# Recognition of an FHA Domain by a Helical Minibinder

A surface that mixes hydrophobic side chains with charged groups and exposed backbone poses a double problem. A binder must cover the nonpolar patches closely, yet offer a partner to each polar group that it strips of water. The site considered here, on an FHA domain-containing protein from Cytophagales, is such a surface, and its partner is a helical minibinder of 92 residues. All structures and binding outcomes described are computed, and none is measured.

Target sequence: MPAELGWLIVKDEHTATQTFSLRLGINTVGRMSNVSPSDHMVKTDDKYMSRPHCTIEVRINKQGGINYILQDGAVRPDGTWKVSTNGTYLNGEEARLGEFDRIYLNDGDTVQIGVTKLVLKTLQLAESLQKAYRQVEDMDYGRTVIGFTTV

Starting binder sequence: SEELKKELRRIKRKGLKLGKKIAKKIEKGEVTEETEKEIEELKELVREYRETLAEYARLGEASEDQYMVHQLLRLIYNILKEMFKEKKEAQQ

A model of the two together, with the target as the first chain:
């Protein structure tokens, strides 16, 4: 069994709480289906949720941390990408994710698919504000290509 | 293109500078309409970065560092928004 590297938690008034363990690599998420199953299938009456609806890729980054990368849609069996019918939304934003958006998620981010909300819980808790500033400032300064940073 | 890469760096620098300014104001208790407007400006800069990055990515040129800059700018915005809210409520 692959290691659990994070969790998606259905946290929505209209849907029973469900928790999905994220694994390294591609994790498709969508409405329960026997014909077009997702890696993580939400049991729901949400007619606006596609099968599959979105994809979260879990990767080990250059610094040895874990990235959780959200995209709208999923790969089809024929290898082509299909965006969702009704869009994927981040943190209550009015505009859906665009076709070329790759969103690196933070712990506690809320992903809405259809009218259903799921919350990401990561293995790494939120960083301090000062640490976030330092990380951004250190990028593109010609540091080591392996992503090694200094304080 | 080089123009989009330069634009990403410009937005990053502007967002960091604004974020630090907002943080200092909140720490001093300056939870005013001006500070709230600056938080909205930061939100817009994060949106600009995302949109520019999507265009750059369409050309096949976007890097992991650029996606992580966007991630970190969103985190900074969210932290500052919550700090503003908490400080303002504490002053009620």
């Amino acid at each position: 069994m692959p290691a659990e590297l994070g969790w998606l938690i259905v946290k929505d008034e209209h849907t029973a709480t469900q928790t999905f363990s994220l694994r390294l690599g591609i994790n498709t998420v969508g409405r329960m289906s026997n014909v077009s199953p997702s890696d993580h299938m939400v049991k729901t009456d949400d007619k606006y949720m596609s099968r599959p609806h979105c994809t979260i890729e879990v990767r080990i980054n250059k610094q040895g941390g874990i990235n959780y990368i959200l995209q709208d849609g999923a790969v089809r069996p024929d290898g082509t990408w299909k965006v969702s019918t009704n869009g994927t939304y981040l943190n209550g934003e009015e505009a859906r994710l665009g076709e070329f958006d790759r969103i690196y998620l933070n712990d506690g981010d809320t992903v809405q698919i259809g009218v259903t909300k799921l919350v990401l819980k990561t293995l790494q808790l939120a960083e301090s504000l000062q640490k976030a500033y330092r990380q951004v400032e250190d990028m593109d300064y010609g540091r080591t290509v392996i992503g090694f940073t200094t304080v | 293109s080089e123009e989009l890469k330069k634009e990403l760096r410009r937005i990053k620098r502007k967002g960091l500078k604004l974020g630090k300014k907002i943080a200092k104001k909140i720490e001093k208790g300056e939870v005013t309409e001006e500070t709230e407007k600056e938080i909205e400006e930061l939100k817009e800069l994060v949106r600009e970065y995302r949109e520019t990055l999507a265009e750059y990515a369409r050309l096949g040129e976007a890097s992991e560092d650029q996606y992580m800059v966007h991630q970190l700018l969103r985190l900074i915005y969210n932290i500052l928004k919550e700090m503003f809210k908490e400080k303002k409520e504490a002053q009620q």

Each mutant is made from the running best, initially the starting design, and is compared with it.

## The middle of the binder's third helix

The Y67A mutant's predicted affinity for the target decreases. In the starting design, binder Tyr67 lies against Arg102 and Tyr104 in a target loop, whereas with alanine the complex cannot be modelled with confidence. An aromatic ring offers a broad face to both arginine and tyrosine, and a methyl group probably covers too little of them. Tyrosine stays.

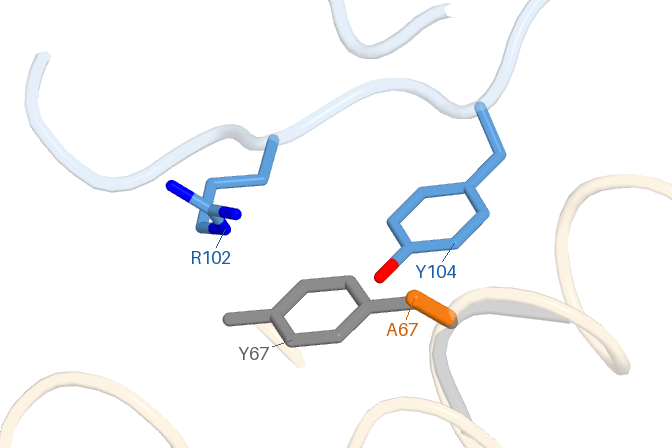
Y67A laid onto the earlier design's pose, with the old side chain in gray, the new one in orange, and target Arg102 and Tyr104 in blue. Throughout, dashed lines are the polar contacts of just the one model drawn; the text counts only contacts that most of the models share.

Benchmarked against the running best, the R74A mutant ranks lower for predicted binding. Binder Arg74 touches the target's Leu90, donates a hydrogen bond to the backbone of its Tyr104 and forms a salt bridge with its Asp109. Alanine lacks both the reach and the polar end for this work, and no reliable bound arrangement emerges.

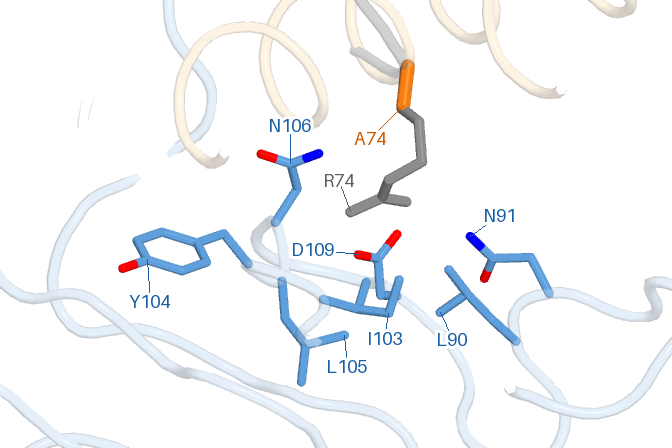
R74A superimposed on the earlier pose, near target Leu90, Tyr104 and Asp109.

Predicted binding with R74V worsens. Valine supplies more hydrocarbon than alanine, but it branches close to the helix and offers nothing to target Asp109 or the Tyr104 backbone. The binder's placement is again uncertain, and a little hydrophobic bulk appears to be no substitute for arginine.

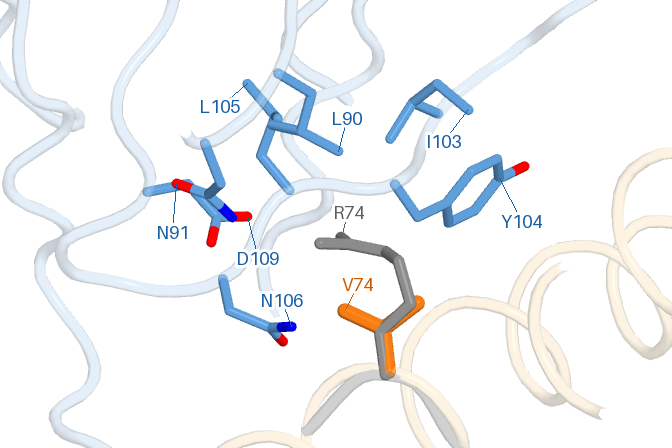
R74V overlaid on the earlier pose, with target Leu90, Tyr104 and Asp109.

With R74N, modelled binding weakens. Asparagine can donate hydrogen bonds, but it is short and neutral, and this mutant also lacks a dependable pose. Together the substitutions suggest that the site needs arginine's combination of length, charge and donor groups, although they do not separate these properties. Arg74 remains in the binder.

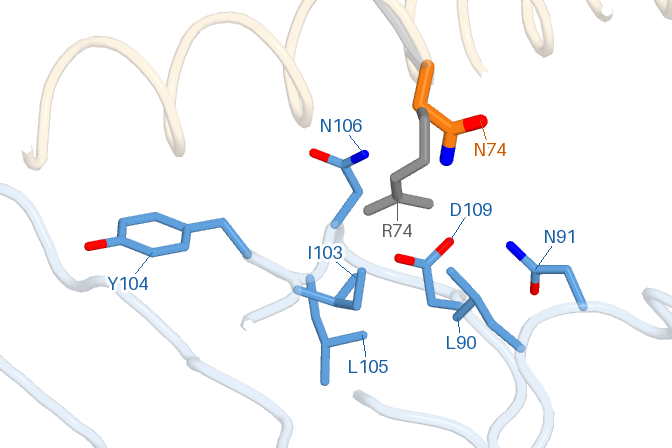
R74N set on the earlier pose, beside target Leu90, Tyr104 and Asp109.

The N78R mutant's computed affinity increases greatly. One helical turn beyond Arg74, binder Asn78 only grazes target Asn91. Arginine instead makes a hydrogen bond to the backbone of target Asp107 and a salt bridge with Asp109. The likely explanation is that a longer, cationic side chain reaches acceptors that asparagine leaves unused. The edit is carried forward.

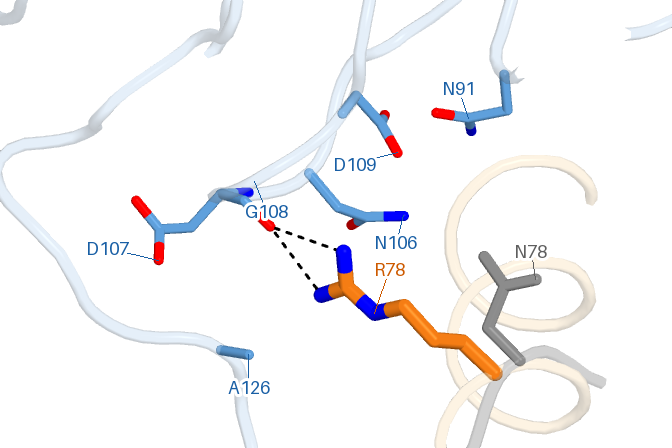
N78R among target Asn91, Asp107 and Asp109.

## The first helix

Against the running best, the I11L mutant ranks about equally for predicted binding. Neither isoleucine nor leucine at binder position 11 keeps a lasting contact with the target, so exchanging these isomers would be expected to matter little. The edit is not retained.

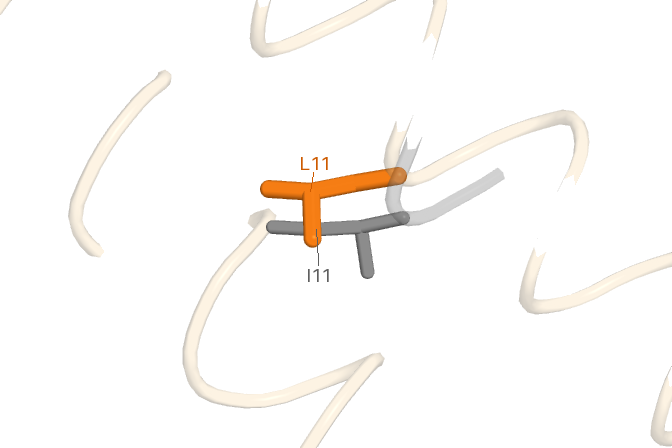
I11L, with no target residue near enough to be drawn.

Modelled binding with A23G improves. Binder Ala23 brushes target Leu129 and Tyr133, and glycine keeps only a faint contact with Tyr133. Removing the methyl group may let the neighboring surfaces settle together, but the contacts themselves do not explain the gain. Gly23 joins Arg78 in the running best.

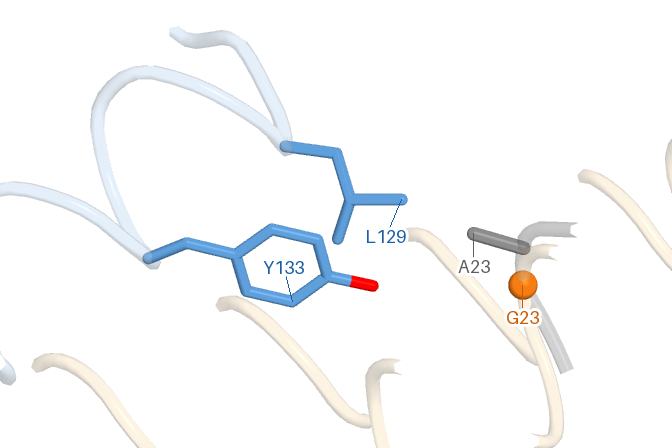
A23G opposite target Leu129 and Tyr133.

## The second helix and an acidic loop

With R50P, predicted binding weakens sharply. Binder Arg50 forms salt bridges with target Glu93 and Asp101, while the proline mutant has no trustworthy placement. Proline removes the charge and also tends to break a helix, so either effect could contribute. The edit is discarded.

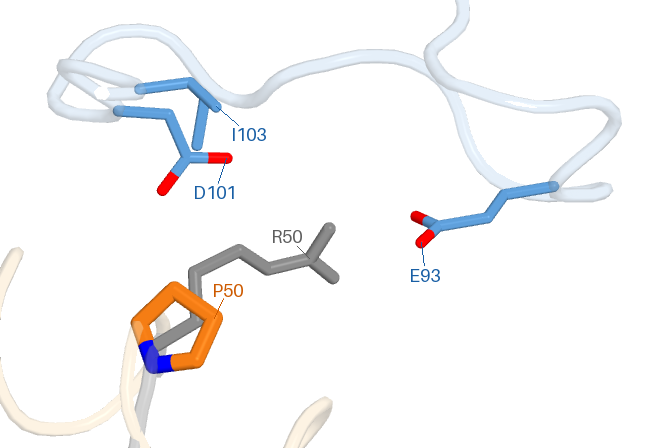
R50P laid onto the earlier pose, facing target Glu93, Asp101 and Ile103.

The R50E mutant's expected affinity decreases greatly. Glutamate suits a helix, but it would put a negative charge where arginine pairs with target Glu93 and Asp101, and the bound geometry is again unresolved. Since a helix-friendly replacement also fares badly, charge complementarity probably matters in its own right. The binder keeps Arg50.

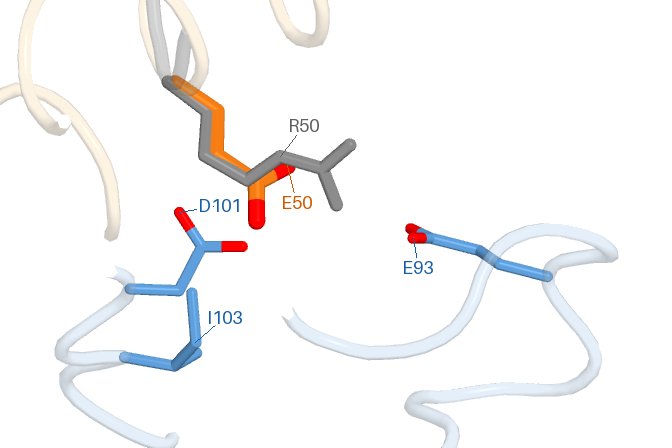
R50E superimposed on the earlier pose, with target Glu93, Asp101 and Ile103.

## Along the length of the third helix

Compared with the running best, the E64Q mutant ranks far lower for predicted binding. Binder Glu64 forms a hydrogen bond with target Asn67 and rests against Tyr104. Glutamine has nearly the same shape and can also form hydrogen bonds, yet it yields no convincing complex. This points to the negative charge, plausibly because the target's Arg59 and Lys62 lie nearby. Glutamate stays.

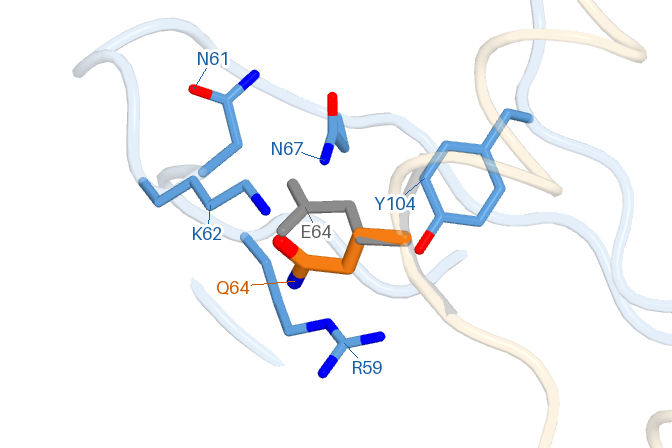
E64Q overlaid on the earlier pose, near target Arg59, Lys62, Asn67 and Tyr104.

Computed binding with I76F worsens. Binder Ile76 nestles among Leu129, Ala132 and Tyr133 on the target helix, whereas phenylalanine contacts Tyr133 and Val136. Elsewhere, binder Arg13 loses a salt bridge with target Asp140, and binder Leu16 loses contact with target Glu137. The larger, rigid ring seems to fit poorly enough to disturb the adjacent first helix. Isoleucine is retained.

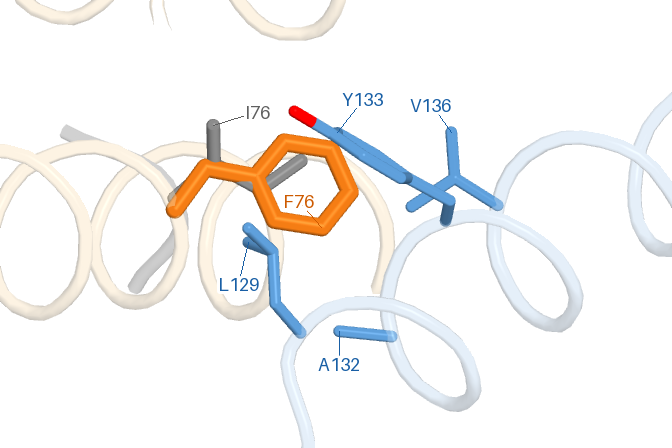
I76F against target Leu129, Ala132, Tyr133 and Val136.

With D65Q, predicted binding weakens greatly. In the running best, binder Asp65 forms a salt bridge with target Lys62, which glutamine gives up for contact with target Met139. As at position 64, replacing a carboxylate with a neutral amide is costly, suggesting that this end of the helix benefits from negative charge. The edit is dropped.

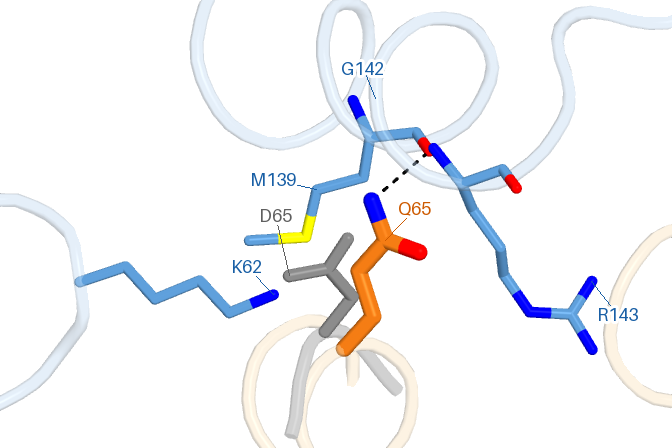
D65Q with target Lys62, Met139 and Arg143.

The R78K mutant's modelled affinity is about maintained. Lysine preserves the hydrogen bond to the backbone of target Asp107 but not the salt bridge with Asp109, and binder Leu72 loses touch with target Met139. That particular salt bridge therefore appears dispensable when a long, cationic donor remains. Arginine stays in the running best.

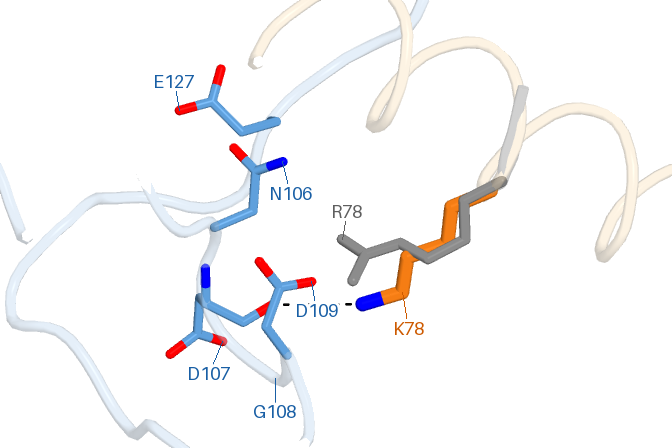
R78K beside target Asp107, Asp109 and Glu127.

Benchmarked against the running best, the L72G mutant ranks far higher for predicted binding. Binder Leu72 presses on target Ala132, Gln135, Val136 and Met139, while glycine only skims the first three. Contacts form elsewhere, however. Binder Asp65 meets target Met139, and both Gln71 and the backbone of Met68 in the binder form hydrogen bonds with target Gln135. The hydrogen bond from binder Glu64 to target Asn67 is lost.

A reasonable inference is that leucine acts as a spacer, and that its removal lets neighboring groups engage the target helix. Glycine usually destabilizes a helix, but the better fit may outweigh that cost. The edit is carried forward.

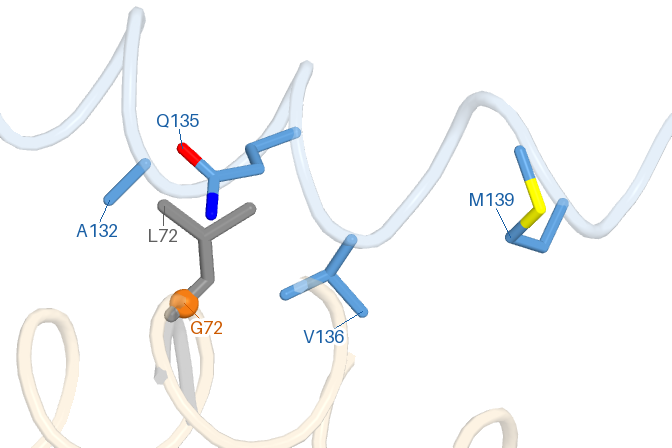
L72G facing target Ala132, Gln135, Val136 and Met139.

Predicted binding with R78K, now made alongside Gly72, holds roughly level. In this setting binder Arg78 pairs with target Glu127 as well as Asp109. Lysine keeps the Glu127 salt bridge and the hydrogen bond to the target's Asp107 backbone, again giving up Asp109. Either cation seems to serve, and the running best is unchanged.

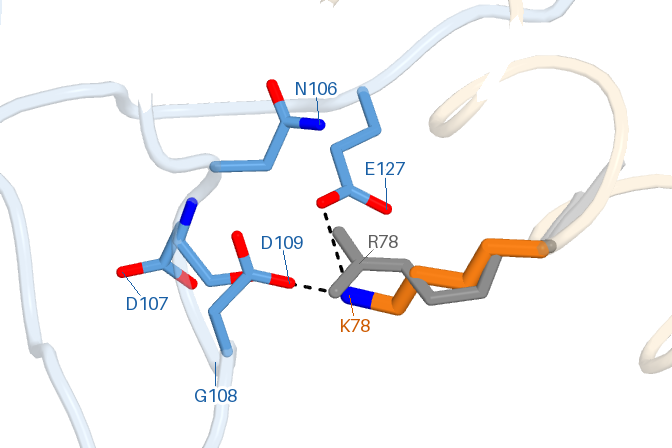
R78K shown with target Asp107, Asp109 and Glu127.

## The second helix and the target's aromatic loop residues

With K43R, computed binding holds about steady. Neither side chain at binder position 43 engages the target persistently. Binder Lys12 gains a contact with target Asp140, but this distant change brings no evident advantage, and lysine is kept.

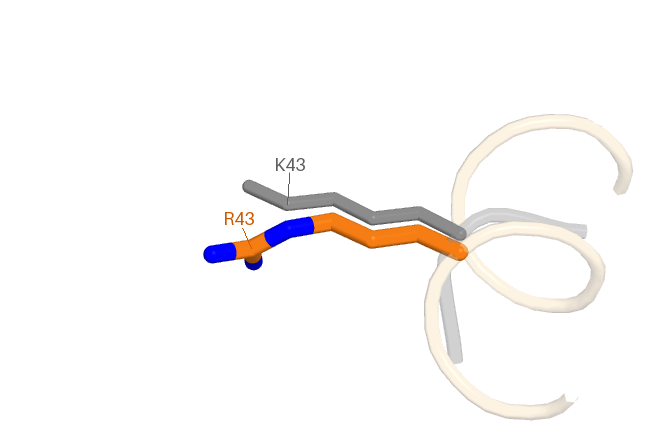
K43R, with no target residue close enough to appear.

The R58F mutant's predicted affinity decreases. Binder Arg58 lies against target Phe100, whereas phenylalanine finds no stable contact with the target. Two aromatic rings can stack only when geometry permits, and the longer, flexible arginine probably reaches a surface that the new ring cannot. The edit is not adopted.

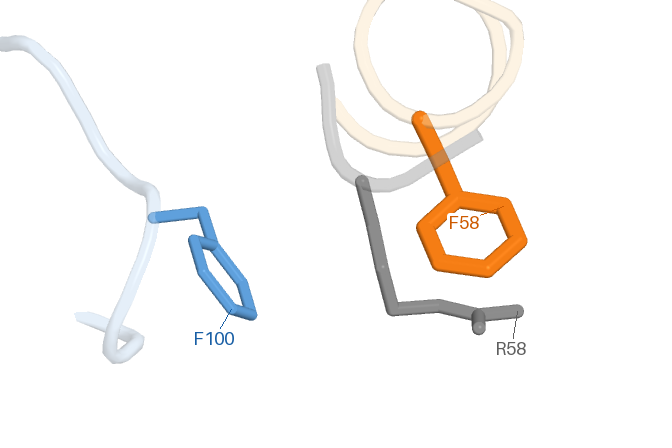
R58F near target Phe100.

Set against the running best, the Y67Q mutant ranks lower for modelled binding. Like tyrosine, glutamine contacts target Arg102 and Tyr104, and binder Glu64 even regains its hydrogen bond to target Asn67. The identity of the partners thus does not explain the decline. Taken with Y67A, it suggests that the broad aromatic face matters more than contact alone. Tyrosine stays.

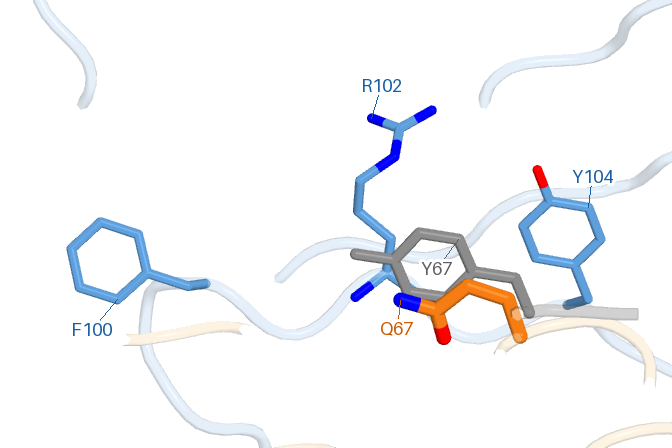
Y67Q alongside target Phe100, Arg102 and Tyr104.

## The interface as a whole

The best design overall carries A23G, L72G and N78R. It ranks far above the starting design for predicted binding, and its interface is modelled with confidence.

Final binder sequence: SEELKKELRRIKRKGLKLGKKIGKKIEKGEVTEETEKEIEELKELVREYRETLAEYARLGEASEDQYMVHQGLRLIYRILKEMFKEKKEAQQ

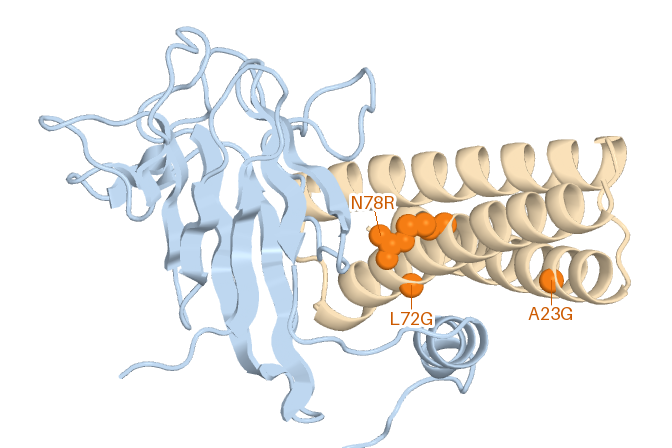
The whole final complex, with the target in pale blue, the binder in pale orange and the changes A23G, L72G and N78R as orange spheres.

The predictions favor a binder whose charges complement each region of the target. Binder Arg50 faces target Glu93 and Asp101, binder Arg74 joins target Asp109 and the Tyr104 backbone, and either arginine or lysine at binder position 78 reaches the backbone of target Asp107. The start of the third helix favors acids instead, namely Glu64 and Asp65. Their partners shift between models, ending with a salt bridge from Glu64 to target Arg59 and with Asp65 against target Met139, so local charge may matter more than any fixed pairing.

For packing, the predictions favor an aromatic ring at binder position 67, arginine at 58 against target Phe100, and isoleucine over phenylalanine at 76. Binder Leu16, Leu75, Ile79 and Leu80 also cover the target helix, although no edit tests them. Facing that same helix, glycine is preferred to the original residue at binder position 23 and especially at 72. The changes to avoid, by these predictions, are neutralizing or reversing the key charges, placing proline at 50, removing the ring at 67 and crowding the target helix with bulky side chains at 72 or 76.